Substitutions in a nanobody designed against a bacterial 2Fe-2S ferredoxin

The target is a bacterial 2Fe-2S ferredoxin: MDALSTCIETLGLNKIQRHVFICADQTQPKCCDKATSLDAWAYLKRRLKELQLDIPTATNPAPIFRTKANCLRVCQQGPILVVYPDGVWYHSAVPQVIERIIQDHLIGNQIVQDYAFLVHPLSGLSAVAPPETSPPSDS

The starting nanobody, numbered sequentially and not by an antibody scheme: QVQLQESGGGLVQAGGSLRLSCKASGIILSRVINTWYRQAPGKERELVALITPGGAIVTVDSVKGRFTISRDNVQNTVYLEMNNLKPEDTAVYYCNAWDDETDDDYWGQGTQVTVSS

Co-folded model of the target and the binder:
Amino acid sequence: MDALSTCIETLGLNKIQRHVFICADQTQPKCCDKATSLDAWAYLKRRLKELQLDIPTATNPAPIFRTKANCLRVCQQGPILVVYPDGVWYHSAVPQVIERIIQDHLIGNQIVQDYAFLVHPLSGLSAVAPPETSPPSDS
Amino acid sequence: QVQLQESGGGLVQAGGSLRLSCKASGIILSRVINTWYRQAPGKERELVALITPGGAIVTVDSVKGRFTISRDNVQNTVYLEMNNLKPEDTAVYYCNAWDDETDDDYWGQGTQVTVSS
Repeated sequence: MDALSTCIETLGLNKIQRHVFICADQTQPKCCDKATSLDAWAYLKRRLKELQLDIPTATNPAPIFRTKANCLRVCQQGPILVVYPDGVWYHSAVPQVIERIIQDHLIGNQIVQDYAFLVHPLSGLSAVAPPETSPPSDS
Repeated sequence: QVQLQESGGGLVQAGGSLRLSCKASGIILSRVINTWYRQAPGKERELVALITPGGAIVTVDSVKGRFTISRDNVQNTVYLEMNNLKPEDTAVYYCNAWDDETDDDYWGQGTQVTVSS
């Protein structure tokens, strides 16, 4: 098994159902100051890890991935956080708001309406054709 | 070496107050996430309150309005002010410091809080 195949299995890359992006460590901190965004990013990482949501487990095989992005192009009311493929965009995603997003949205499947400013699910695209003759490398 | 030392625990009557302290050496608390956890007998350790380097605060609903986390950067100490204590607040309280950049995780030894009815 090569190093990339090991990453796929260990991280559960082929099992992800949700990916959280947050603007943090911005080159130009227009949405909020850099310290505020880094606080939010650190909190998100710690809580997902503590709740065992960031890796596949026997009871939660679909990990929630998280990525800090230097810019999500929404230059106000930061930290800005988006959940894909749900397409829910949150403003003011400070640590207390992130806790509500984790509990209510990521675990409970309920949008945190107070902080959501757009709901635009990603859907309707044609599937990319799978590899044809290769043995299954993902399970 | 990094050391976290909790103090301020003890026995208190319901409705009473306590102030927990966590003094650190070998780490600058204002540069890391500071968290109070608690663990009651037979239960999982749970987050109580947290303060970030930027001063953002998270407090769990069960103690919101009764417990307050704060940090004194000059004394390198984080506090948990606990008011209107209830028997269900009885637990060992742990101070934690977590450096996001190094993923270093430091724990105190814990301090017992016992709230009698």

None of these binders has been made or tested, so every structure and binding effect here is a computed prediction.

Q: The binder's G54, in CDR2, forms a hydrogen bond from its backbone to the target's D39. What does G to S at position 54 do?

A: It is predicted to be beneficial, and the variant becomes the running best. Serine keeps the backbone bond and also bonds to D39 through its hydroxyl. The gain probably comes from having a small polar side chain that can engage the target where glycine has none.

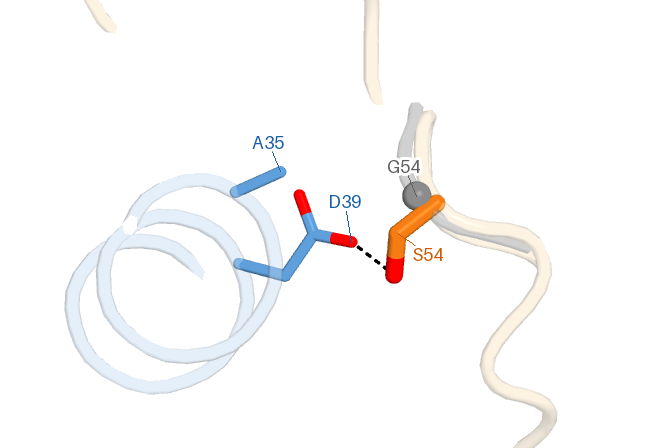
G to S at position 54, with the old residue in gray, the new side chain in orange and the target's A35 and D39 in blue. Only one of the repeated predictions is pictured each time, with dashes for its possible hydrogen bonds; the discussion ignores those that don't recur across predictions.

Q: In CDR1, I33 rests against A42 on a target helix. How does I to M at position 33 fare?

A: This substitution is predicted to be beneficial and joins S54 in the running best. Methionine touches the target's D39 and Y43 as well as A42, suggesting that a longer, flexible chain follows the helix surface more closely.

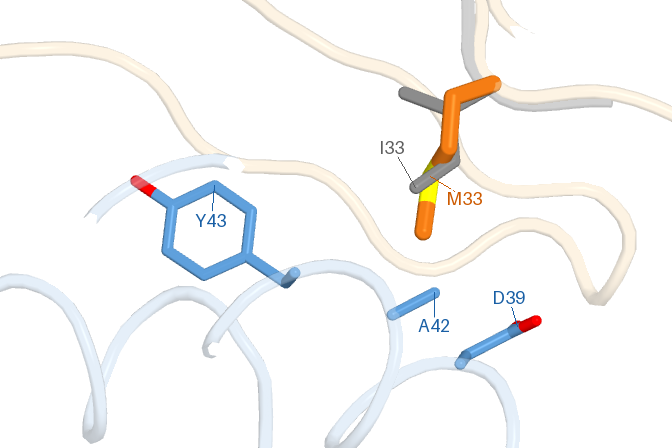
I to M at position 33, beside the target's D39, A42 and Y43.

Q: W98 in CDR3 lies against the target's A42 and R46. What follows from W to L at position 98?

A: The effect is predicted to be strongly deleterious, so W98 stays. Leucine reaches R46 but not A42, and the salt bridge from the binder's D105 to R46 disappears. The broad indole ring may both cover the helix and hold the arginine in place for other partners.

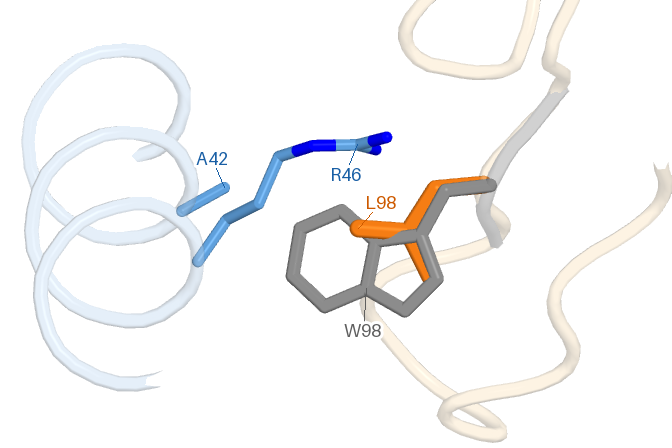
W to L at position 98, with the target's A42 and R46.

Q: P53 in CDR2 only grazes the target's D39. What happens with P to A at position 53?

A: The variant is predicted to be deleterious and is set aside. Alanine has the same marginal contact, so the contacts do not explain the result. Proline's rigidity may help shape the loop.

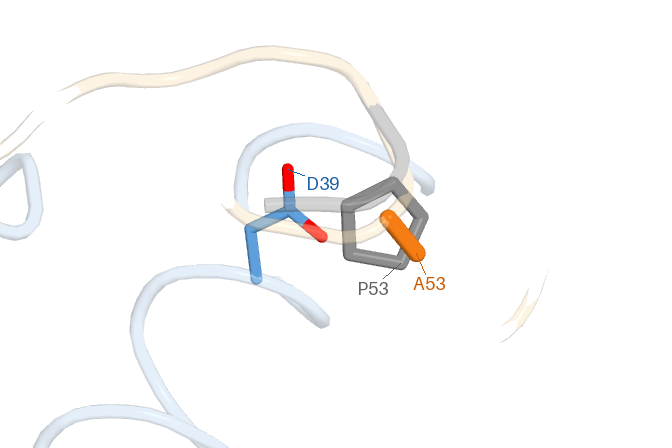
P to A at position 53, near the target's D39.

Q: A56 in CDR2 sits against the target's P95. What is the effect of A to F at position 56?

A: It is predicted to be neutral, and the running best keeps alanine. The ring touches the target's T36, V94 and P95, but the backbone of the binder's T59 loses its hydrogen bond to the target's Q96. The gain and loss may cancel.

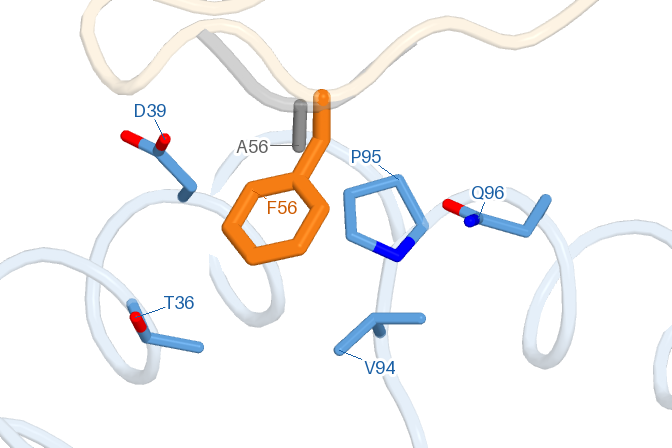
A to F at position 56, among the target's T36, D39, V94, P95 and Q96.

Q: The binder's N96, in CDR3, hydrogen-bonds to the target's R46. How does N to W at position 96 turn out?

A: This variant is predicted to be strongly deleterious and is dropped. Tryptophan leans on R46 without the hydrogen bond. A bulky ring probably suits this charged spot less well than a compact polar group.

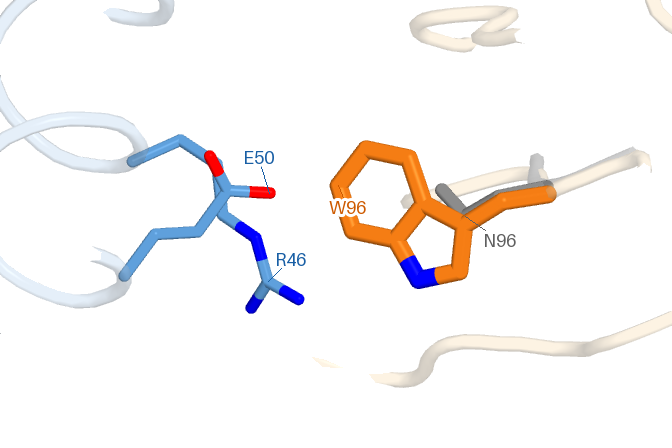
N to W at position 96, with the target's R46 and E50.

Q: D100 in CDR3 touches the target's A42 and forms a salt bridge with its K45. What about D to E at position 100?

A: The exchange is predicted to be neutral and is not carried forward. Glutamate preserves both interactions and also lies along K45. With the charge unchanged, the extra length seems to add little.

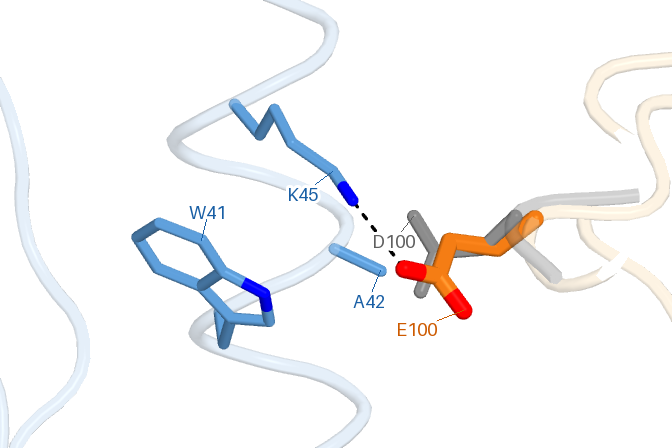
D to E at position 100, beside the target's W41, A42 and K45.

Q: D105 in CDR3 makes a salt bridge with the target's R46. What comes of D to L at position 105?

A: The substitution is predicted to be deleterious, so aspartate remains. Leucine still touches R46, but nonpolar contact apparently cannot replace the attraction between opposite charges.

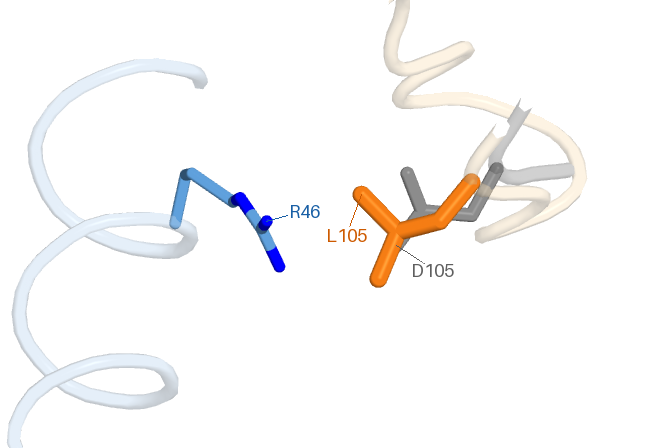
D to L at position 105, next to the target's R46.

Q: L50 in CDR2 contacts the target's Y43. How does L to Y at position 50 compare with the running best?

A: It is predicted to be deleterious, and L50 is retained. Tyrosine touches the target's Y43, R46 and R47 and hydrogen-bonds to its E50, yet the binder's T59 loses its backbone bond to the target's Q96. The larger ring may shift the binder at a cost that outweighs the added contacts.

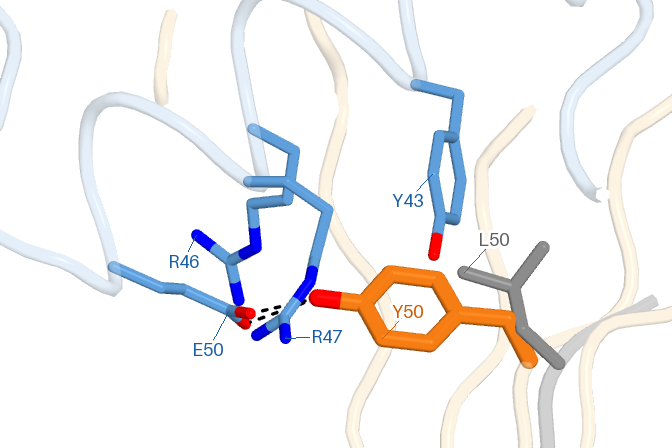
L to Y at position 50, with the target's Y43, R46, R47 and E50.

Q: The binder's D100 still meets the target's A42 and pairs with its K45. What does D to R at position 100 do?

A: Reversing the charge is predicted to be beneficial, and R100 enters the running best alongside M33 and S54. Arginine gives up K45, forms a salt bridge with the target's D39 and lies against its L38 and A42. Since glutamate changes little here, the gain plausibly comes from a long, positive side chain reaching a different partner while covering more of the helix.

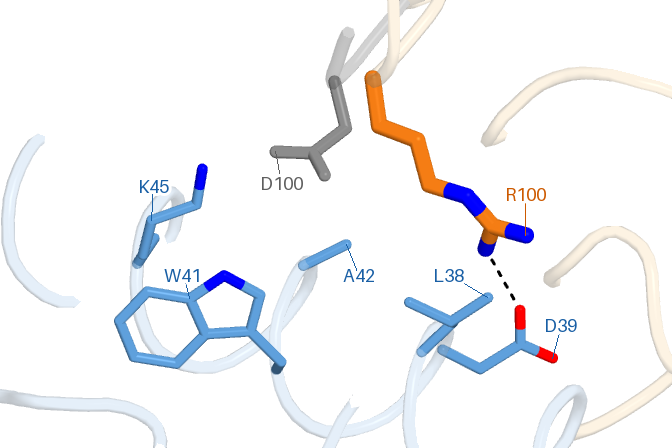
D to R at position 100, among the target's L38, D39, W41, A42 and K45.

Q: I57 in CDR2 makes only glancing contact with the target's Q96. What results from I to V at position 57?

A: The change is predicted to be neutral, and isoleucine stays. Valine is just as peripheral, so the missing methyl group probably has little part in the interface.

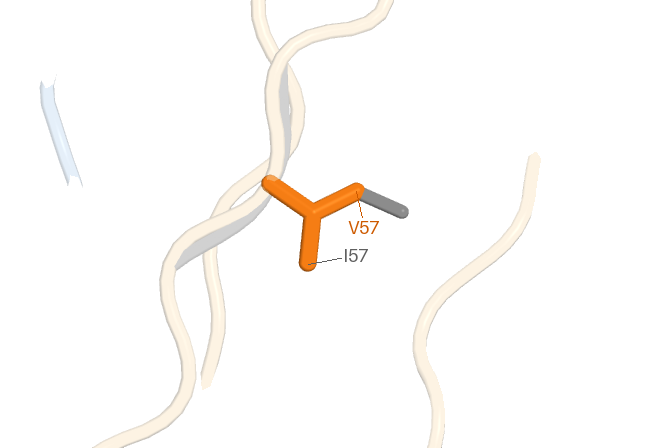
I to V at position 57, with no target residue near enough to be drawn.

Q: T59 in CDR2 uses its backbone to hydrogen-bond to the target's Q96. How does T to V at position 59 fare?

A: This variant is predicted to be neutral and is not adopted. The bond survives, as is reasonable for one that needs no particular side chain. The binder's framework residue Y37 loses its hydrogen bond to the target's R46, with no evident net cost.

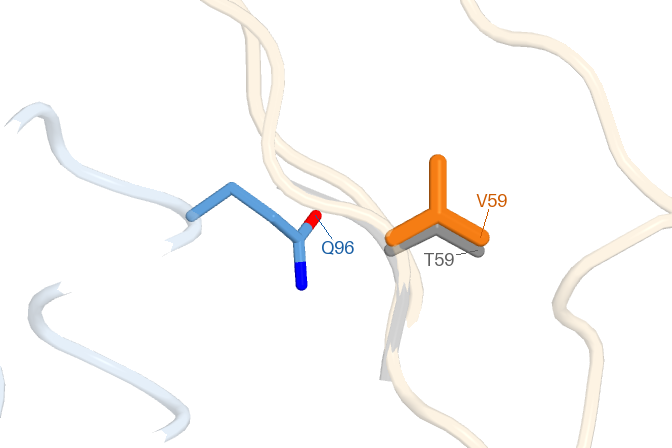
T to V at position 59, beside the target's Q96.

Q: T52 in CDR2 both nestles against the target's D39 and hydrogen-bonds to it. What happens with T to N at position 52?

A: The result is predicted to be deleterious, so threonine is kept. Asparagine bonds to D39 but loses the close fit, and the binder's S54 loses its backbone bond to that residue. The binder's M33 and R100 settle against D39, with M33 leaving the target's A42 and Y43. Threonine's compact, branched shape probably keeps these neighbors aligned.

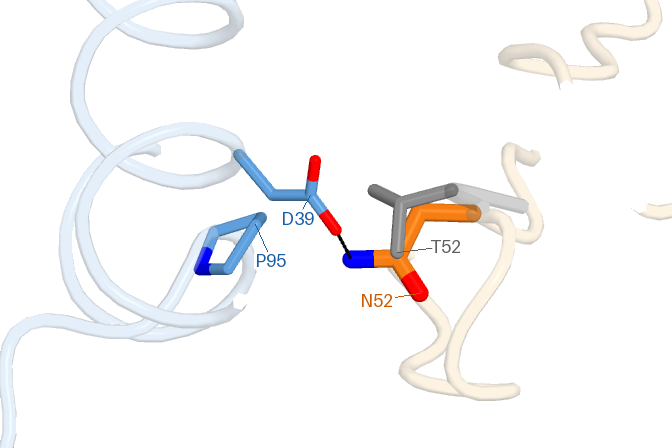
T to N at position 52, with the target's D39 and P95.

Q: In the running best, M33 of CDR1 lies against the target's A42 and Y43. What follows from M to V at position 33?

A: Valine is predicted to be deleterious, and methionine stays. The shorter side chain makes no lasting contact with the target. Together with the isoleucine comparison, this suggests that the position needs reach as well as hydrophobicity.

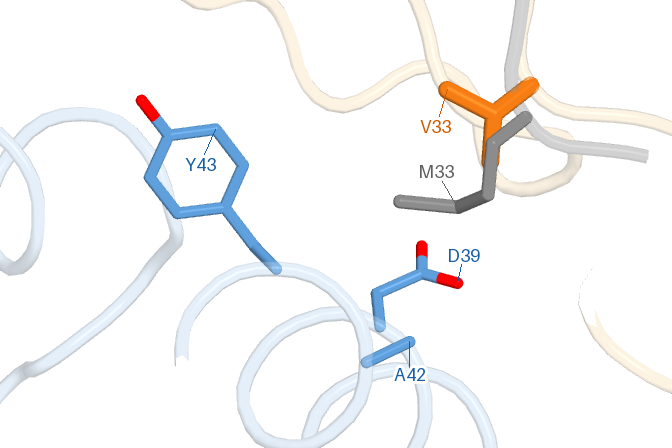
M to V at position 33, near the target's D39, A42 and Y43.

Q: S54 in CDR2 bonds to the target's D39 through both backbone and side chain. What is the effect of S to N at position 54?

A: It is predicted to be neutral, leaving serine in place. Asparagine keeps the backbone bond and trades the side-chain bond for contact with the target's A35. Serine's hydroxyl thus seems to be only one way of adding useful contact here.

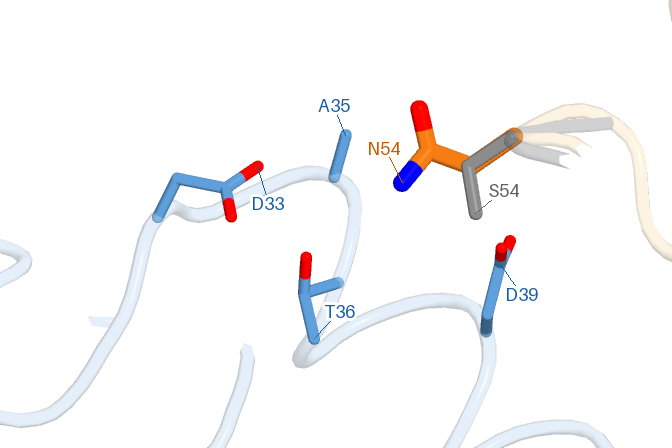
S to N at position 54, among the target's D33, A35, T36 and D39.

Q: The binder's N96 offers a neutral hydrogen-bonding group to the target's R46. What comes of N to R at position 96?

A: The substitution is predicted to be deleterious and is discarded. The new arginine forms a salt bridge with the target's E50 but brings positive charge close to R46, which also loses its hydrogen bond to the binder's Y37. Repulsion and lost bonding likely outweigh the new pairing.

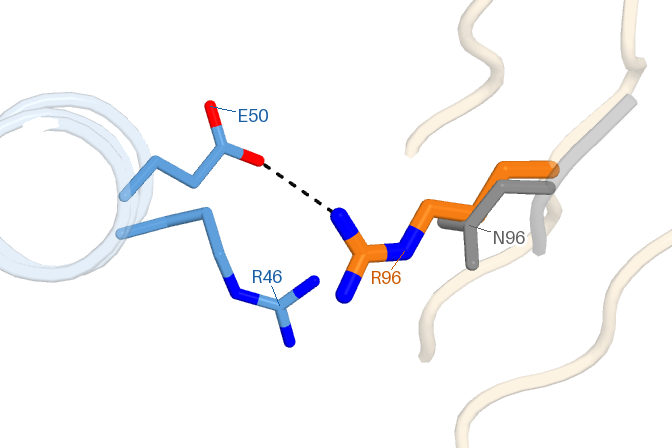
N to R at position 96, beside the target's R46 and E50.

Q: V58 in CDR2 is tucked among the target's Y43, P95, Q96 and E99. How does V to R at position 58 turn out?

A: It is predicted to be strongly deleterious, and V58 remains. The variant cannot be placed reliably on the target, so its contacts are unknown. A long, charged side chain may simply not fit the space that valine fills.

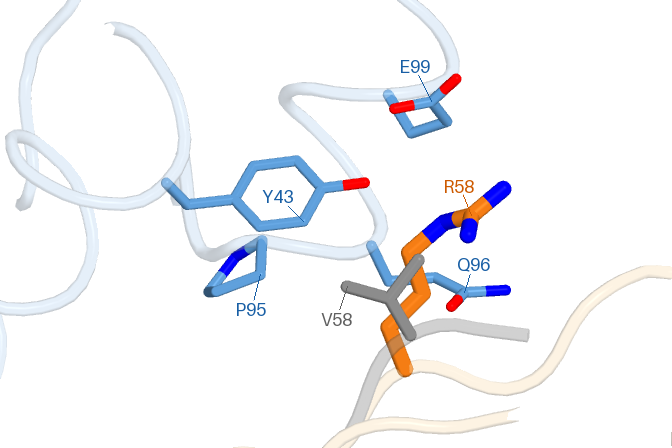
V to R at position 58, with the target's Y43, P95, Q96 and E99.

Q: The ring of the binder's W98 spans the target's A42 and R46. What does W to Q at position 98 do?

A: Glutamine is predicted to be deleterious, so the running best is unchanged. It touches R46 and hydrogen-bonds to it, but neither it nor the binder's R100 now contacts A42. R100 gains a hydrogen bond to the backbone of the target's A35, and the binder's D103 gains a salt bridge with the target's K45. These polar contacts may explain why glutamine costs less than leucine, though neither replaces the ring.

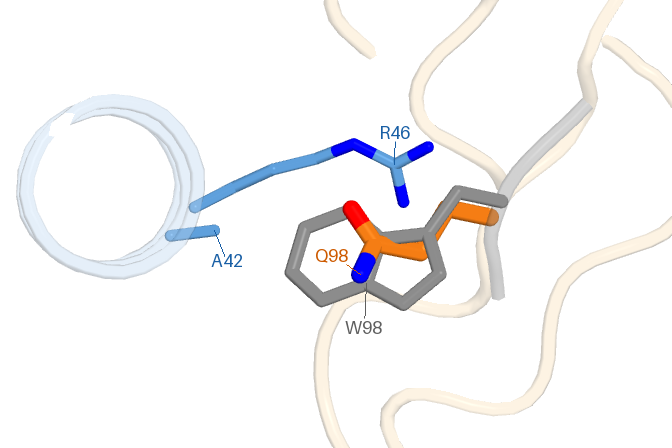
W to Q at position 98, next to the target's A42 and R46.

The best design overall combines I to M at position 33, G to S at position 54 and D to R at position 100. Together these substitutions are predicted to be strongly beneficial relative to the start, and the interface is modelled with confidence.

Its sequence is: QVQLQESGGGLVQAGGSLRLSCKASGIILSRVMNTWYRQAPGKERELVALITPSGAIVTVDSVKGRFTISRDNVQNTVYLEMNNLKPEDTAVYYCNAWDRETDDDYWGQGTQVTVSS

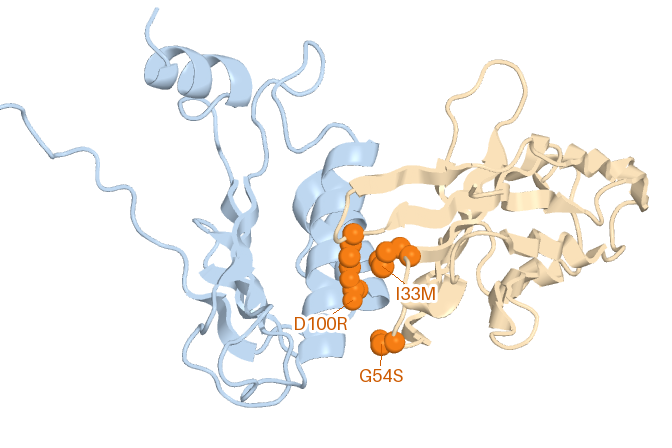
The whole final complex, with the target in pale blue, the binder in pale orange and the side chains that differ from the start as orange spheres.

Q: What does this target want from a binder?

A: The predictions favor a binder that follows the target's helical face from L38 to E50. Around the target's D39, they favor threonine at binder position 52, a small polar residue such as serine or asparagine at 54, and arginine at 100, with proline retained at 53. The target's A42 and Y43 suit a long, flexible hydrophobic side chain at 33.

Around the target's R46, the preferred binder residues are a broad aromatic ring at 98, a compact neutral hydrogen-bonding group at 96 and a negative charge at 105, while framework Y37 bonds to both R46 and E50. Modest aliphatic side chains at binder positions 50 and 58 cover the target's Y43, with 58 also meeting the neighboring helix at P95, Q96 and E99.

The predictions argue against shortening binder residue 33, removing the ring at 98 or the charge at 105, and placing bulky or positive side chains at 96, tyrosine at 50, asparagine at 52 or arginine at 58. Positions 56, 57 and 59 tolerate the substitutions tried but gain nothing from them. Added contacts appear to help most when they leave the surrounding hydrogen bonds intact.